The target is the archaeal sulfur carrier protein CysO: MKIREIYVRFFGIISSETGHKEIKISTDAKNIGELIVEVCNKYDNLKKRLLSSEDSVLNRHVRCYVNGMDIRLIREYKTRLMDGDKILFLVSFQGG

The starting binder is a nanobody: EVQLLESGGGLVQAGDSLRLSCAASGRTSYIYGMGWFRQAPGKEREFVAAINSLGDRTYYADSVKGRFTISRDNAKNTVYLQMNSLKPEDTAIYYCAARVGLPPYGPRDLEAYDYWGQGTQVTVSS

Residues are numbered sequentially along each chain, not by an antibody scheme. All structures and outcomes here are computed predictions, not measurements.

In CDR1, the binder's R27 and Y30 meet an acidic patch formed by the target's D28, E34 and E38, while Y32 lies against the target's V37 and S56. CDR2 runs along target K47, S53 and E54. From CDR3, L102 settles among target G33, I36, L51, V57 and Y77, and D114 forms a salt bridge with target K78. Each trial modifies the parent sequence, the best design up to that point.

## Trial 1

R99Q ranks better and becomes the parent sequence. Neither arginine nor glutamine holds a steady target contact at this CDR3 position, and the binder's Y30 loses its hydrogen bond to target E38. The contacts do not explain the gain.

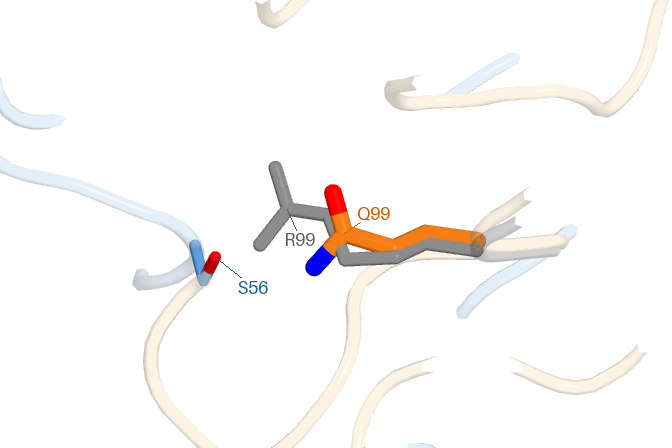
R99Q near target S56, with the old side chain in gray, the new in orange and the target in blue. These views use one predicted model apiece and draw its polar contacts as dashes; the text follows the consensus of the predictions, so the two can differ.

## Trial 2

G101R ranks far worse and is dropped. The CDR3 glycine only grazes the target's helical G33, E34 and V37, and with arginine the complex cannot be modelled reliably. There is probably no room for a long side chain so close to the helix.

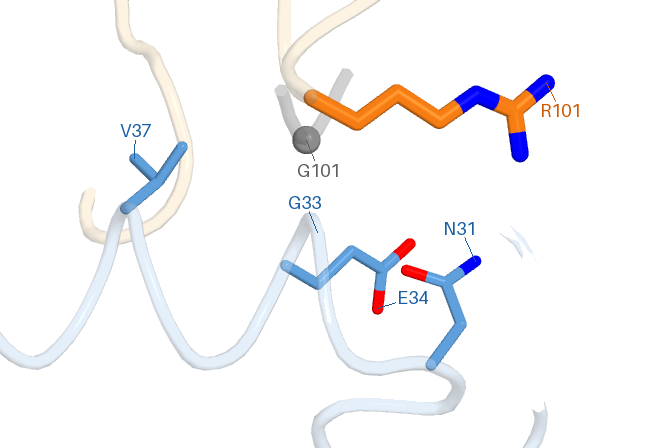
G101R with target N31, G33, E34 and V37.

## Trial 3

V100Y/G101F ranks far worse, so the parent sequence stays. In CDR3, V100 rests against target E34, next to the glycine. With aromatic rings at both positions, no dependable pose emerges. Crowding is plausible, though either substitution could be responsible.

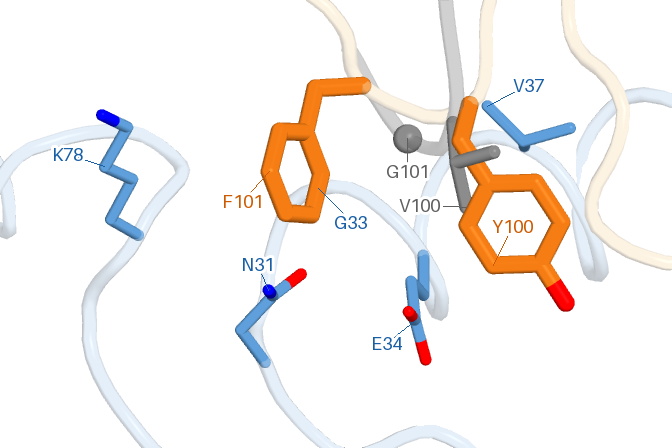
V100Y/G101F with target G33, E34, V37 and K78.

## Trial 4

L54S/Y105E ranks worse and is set aside. In CDR2, serine offers a hydrogen bond to target K47 but gives up the leucine's packing against C40 and K47. Position 105 in CDR3 has no steady contact either way. Lost nonpolar surface may be the cost, although the glutamate could contribute.

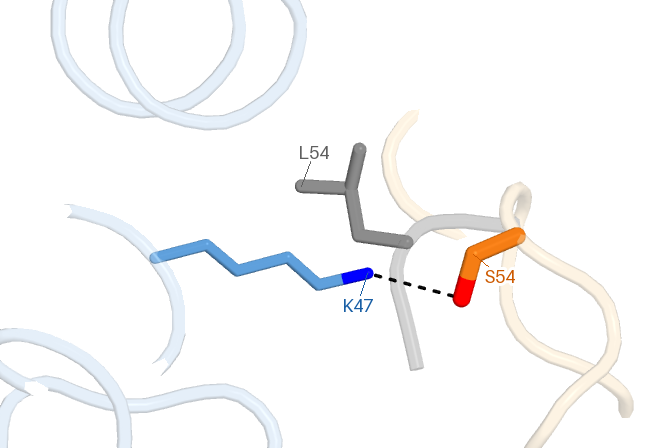
L54S beside target K47, with the old binder laid onto the new pose.

## Trial 5

With R27W the design ranks far worse, and arginine stays. Tryptophan lies against target D28 and K30 and hydrogen-bonds to E34, but cannot replace the salt bridges to D28 and E34. Positive charge in this part of CDR1 appears valuable, even with the target's K30 nearby.

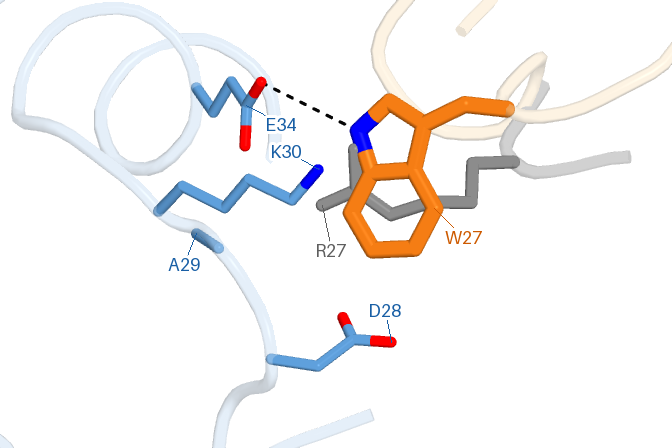
R27W with target D28, A29, K30 and E34.

## Trial 6

Y32F/Y59T ranks about the same and is not kept. Phenylalanine preserves the CDR1 ring's contact with target V37 and S56 while losing the hydrogen bond to the S56 backbone, suggesting that the hydroxyl is dispensable. Position 59 in CDR2 has no steady contact in either model.

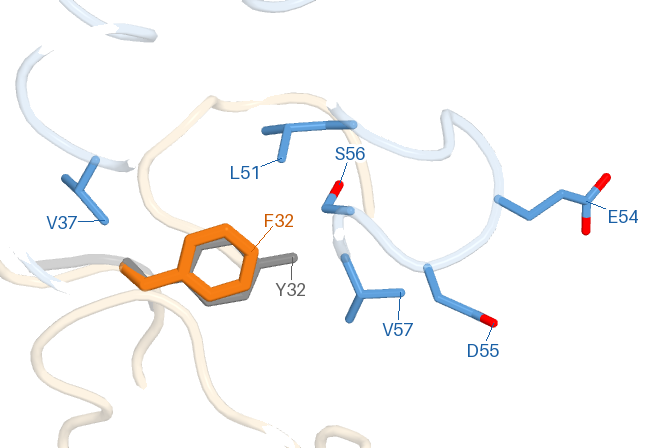
Y32F with target V37, L51, D55 and S56.

## Trial 7

Y30N/G101N ranks far worse and is discarded. No reliable pose is found. The pair removes a CDR1 tyrosine that covers target D28, A29, E34 and E38, and again puts a side chain at position 101. Every design replacing that glycine has fared similarly, so it may account for the result, but the effects are not separated.

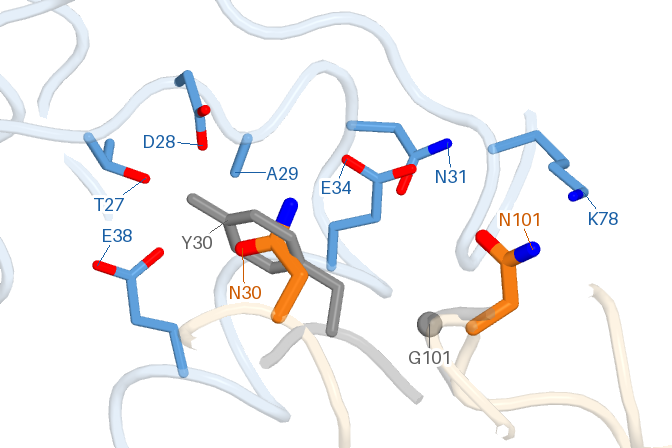
Y30N/G101N with target D28, A29, N31, E34 and E38.

## Trial 8

R57Q leaves the ranking essentially unchanged, and the parent sequence stands. Glutamine makes the same hydrogen bond from CDR2 to the backbone of target S53 as arginine, so the charge seems unnecessary here.

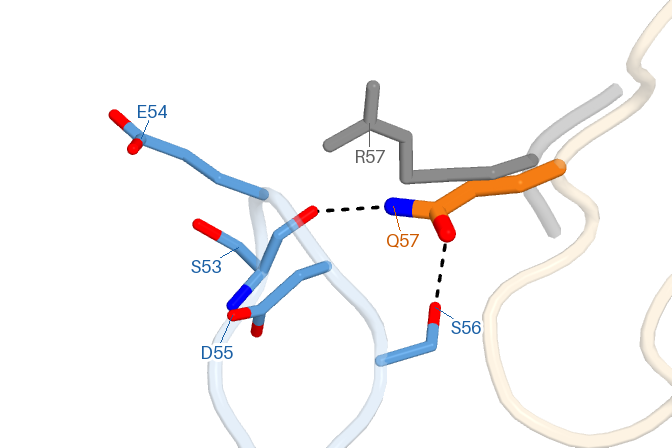
R57Q beside target S53, E54, D55 and S56.

## Trial 9

L54I/G55Y ranks better and is carried forward. Isoleucine trades the leucine's contact with target C40 and backbone hydrogen bond to K47 for packing against K47, L51 and S56. Tyrosine reaches target K47, S53 and S56, where glycine had no steady contact, and the binder's Y32 gains a hydrogen bond to the target's D55 backbone. Fuller coverage by CDR2 probably helps, though the credit cannot be divided.

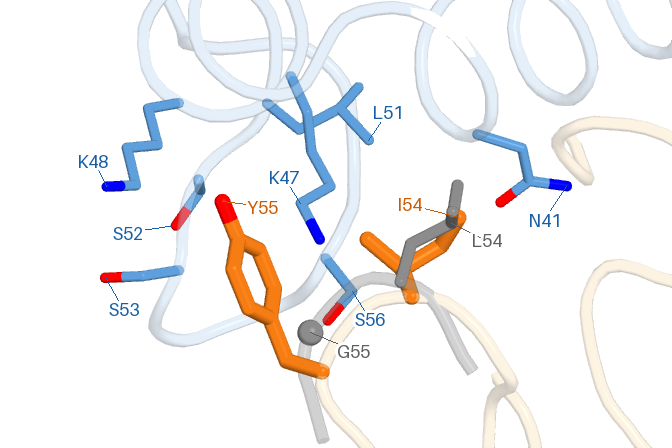
L54I/G55Y with target K47, L51, S53 and S56.

## Trial 10

Y30D/R57K ranks worse and is not adopted. Aspartate loses the tyrosine's hydrogen bonds and most of its packing, and brings negative charge close to target D28, E34 and E38. Lysine keeps the arginine's hydrogen bond to the target's E54 backbone, though not its packing there. Repulsion and lost coverage at position 30 are the likelier causes.

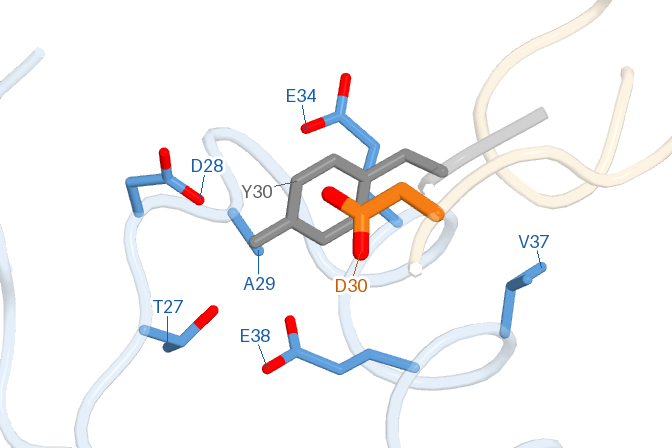
Y30D among target D28, A29, E34 and E38.

## Trial 11

P103S ranks better, giving a new parent sequence. Proline only brushes target Y77, whereas serine hydrogen-bonds to target S56, including backbone to backbone. Unlike proline, it has a backbone NH to donate, which may help fasten CDR3 to this loop. The binder's Q99 also gains a hydrogen bond to S56 as its N52 loses one.

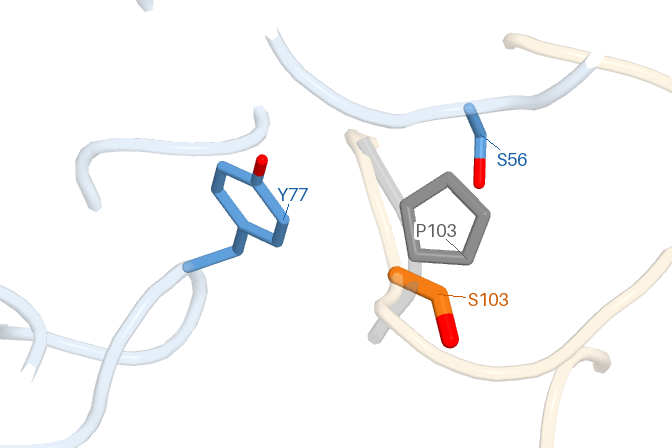
P103S with target S56 and Y77.

## Trial 12

Y105F ranks about level with the parent sequence, which is retained. Either ring makes only glancing contact with target S56, so this CDR3 hydroxyl appears to add little.

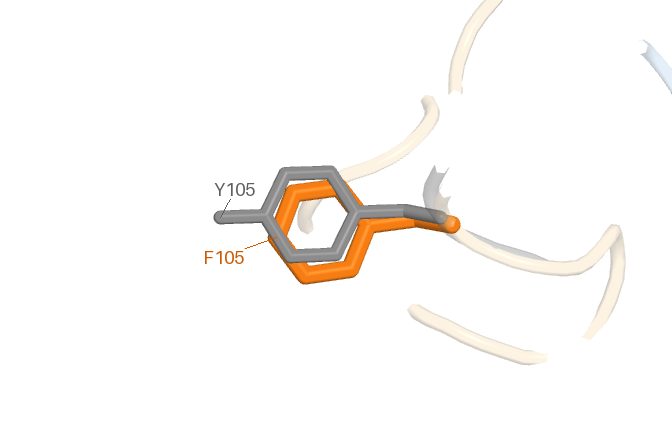
Y105F, with no target residue close enough to be drawn.

## Trial 13

Q99Y ranks far worse and is dropped. Tyrosine keeps the hydrogen bond to target S56 and adds packing there, while the salt bridge from the binder's D114 to target K78 disappears. Other hydrogen bonds form, so the contacts do not readily explain so large a fall. The bulky ring may disturb the shape of CDR3.

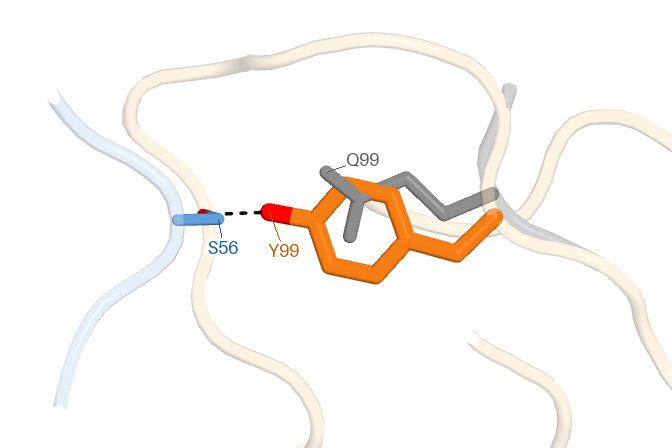
Q99Y beside target S56.

## Trial 14

Y59R/Q99I ranks about the same, leaving the parent sequence in place. Arginine keeps the tyrosine's hydrogen bond to the target's E54 backbone and adds a salt bridge to that residue. Isoleucine loses the glutamine's hydrogen bond to target S56. The changes may offset each other, or both may matter little.

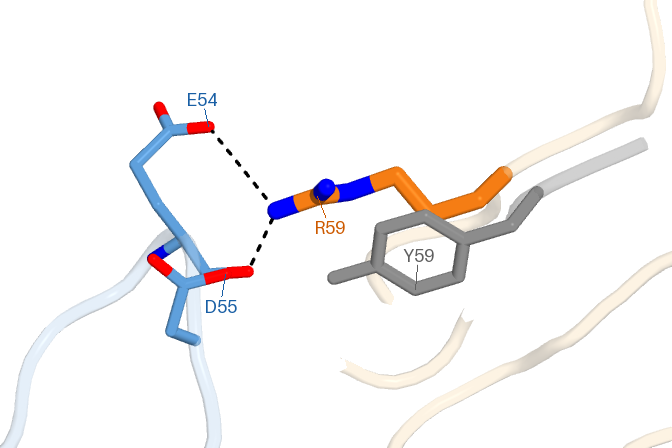
Y59R with target E54 and D55.

## Trial 15

Y55F makes no real difference to the ranking, and tyrosine stays. Phenylalanine loses the hydrogen bond to the target's L51 backbone but lies along K47, L51, S52 and S53. The ring seems to do the useful work at this CDR2 position.

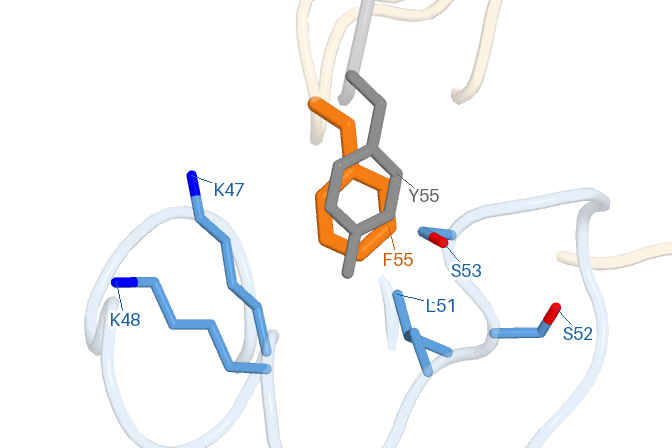
Y55F with target K47, L51, S52 and S53.

## Trial 16

Y55N/D114N ranks worse and is set aside. Neither asparagine holds a steady contact, so the ring's packing against target K47 and S53, its hydrogen bond to L51 and the salt bridge to K78 all go. The binder's I54 also loses touch with target L51. This trial alone cannot show which substitution is costly.

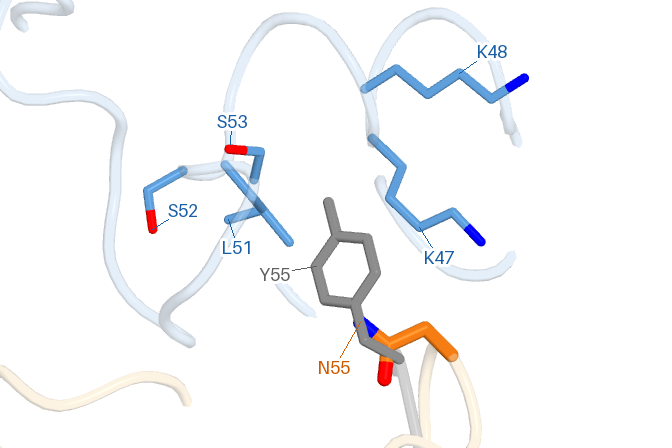
Y55N with target K47, L51, S52 and S53.

## Trial 17

L102M ranks worse, so leucine remains. Methionine occupies much the same site among target G33, I36, L51, V57 and Y77, reaching L58 but leaving S56. Binder residues 30, 32 and 54 each lose some contact. Branched leucine may fit this largely hydrophobic site better than a longer, more flexible chain.

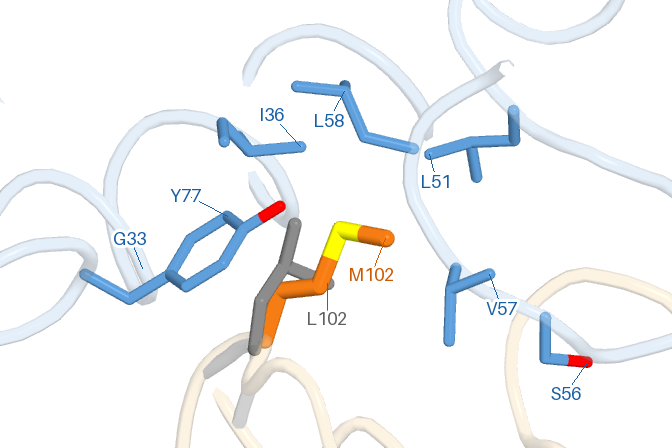
L102M among target G33, I36, L51, V57, L58 and Y77.

## Trial 18

Y30F/D114N ranks better and is kept. Phenylalanine still covers target D28, A29, E34 and E38, without the tyrosine's hydrogen bonds, and asparagine gives up the salt bridge to K78. These polar contacts appear expendable, though their loss does not explain the gain and neither substitution is tested alone. Since D114N is tolerated here, Y55N is the likelier problem in trial 16.

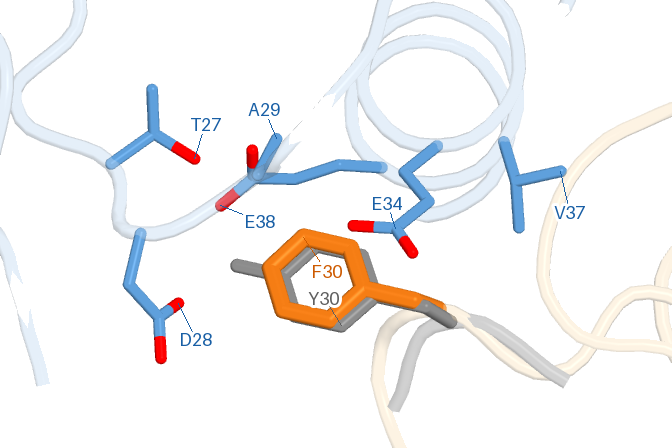
Y30F with target D28, A29, E34 and E38.

## The final design

The best design overall comes from trial 18 and carries Y30F/L54I/G55Y/R99Q/P103S/D114N. It ranks far better than the start, and its interface is predicted with confidence.

Final sequence: EVQLLESGGGLVQAGDSLRLSCAASGRTSFIYGMGWFRQAPGKEREFVAAINSIYDRTYYADSVKGRFTISRDNAKNTVYLQMNSLKPEDTAIYYCAAQVGLSPYGPRDLEAYNYWGQGTQVTVSS

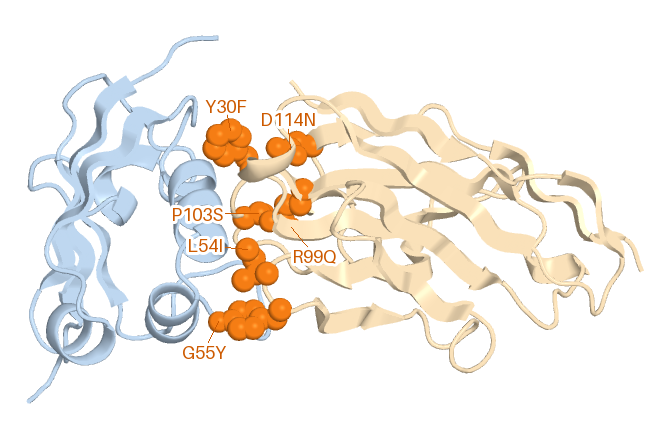
The whole final complex, with the target pale blue, the binder pale orange and side chains that differ from the start as orange spheres.

## What this target wants

At the target's acidic D28, E34 and E38, the predictions favor arginine at binder position 27 and an aromatic ring at 30. Another ring at 32 covers target V37 and S56. Along target K47 to S53, they favor a branched hydrophobic residue at 54 and an aromatic at 55. At all these aromatic positions, the ring appears to matter more than a hydroxyl.

In CDR3, the favored pattern is glutamine at 99, valine at 100 and glycine at 101 beside the target helix, leucine at 102 against target I36 and L51, and serine at 103 bonding to target S56. Positions 57 and 59 look more tolerant, as does the hydroxyl at 105, and the salt bridge from 114 seems optional.

The predictions argue against replacing G101, exchanging R27 for tryptophan, or placing tyrosine at 99 or methionine at 102. Designs with small polar residues at 30, 54 or 55 also rank worse, though each carries a second substitution.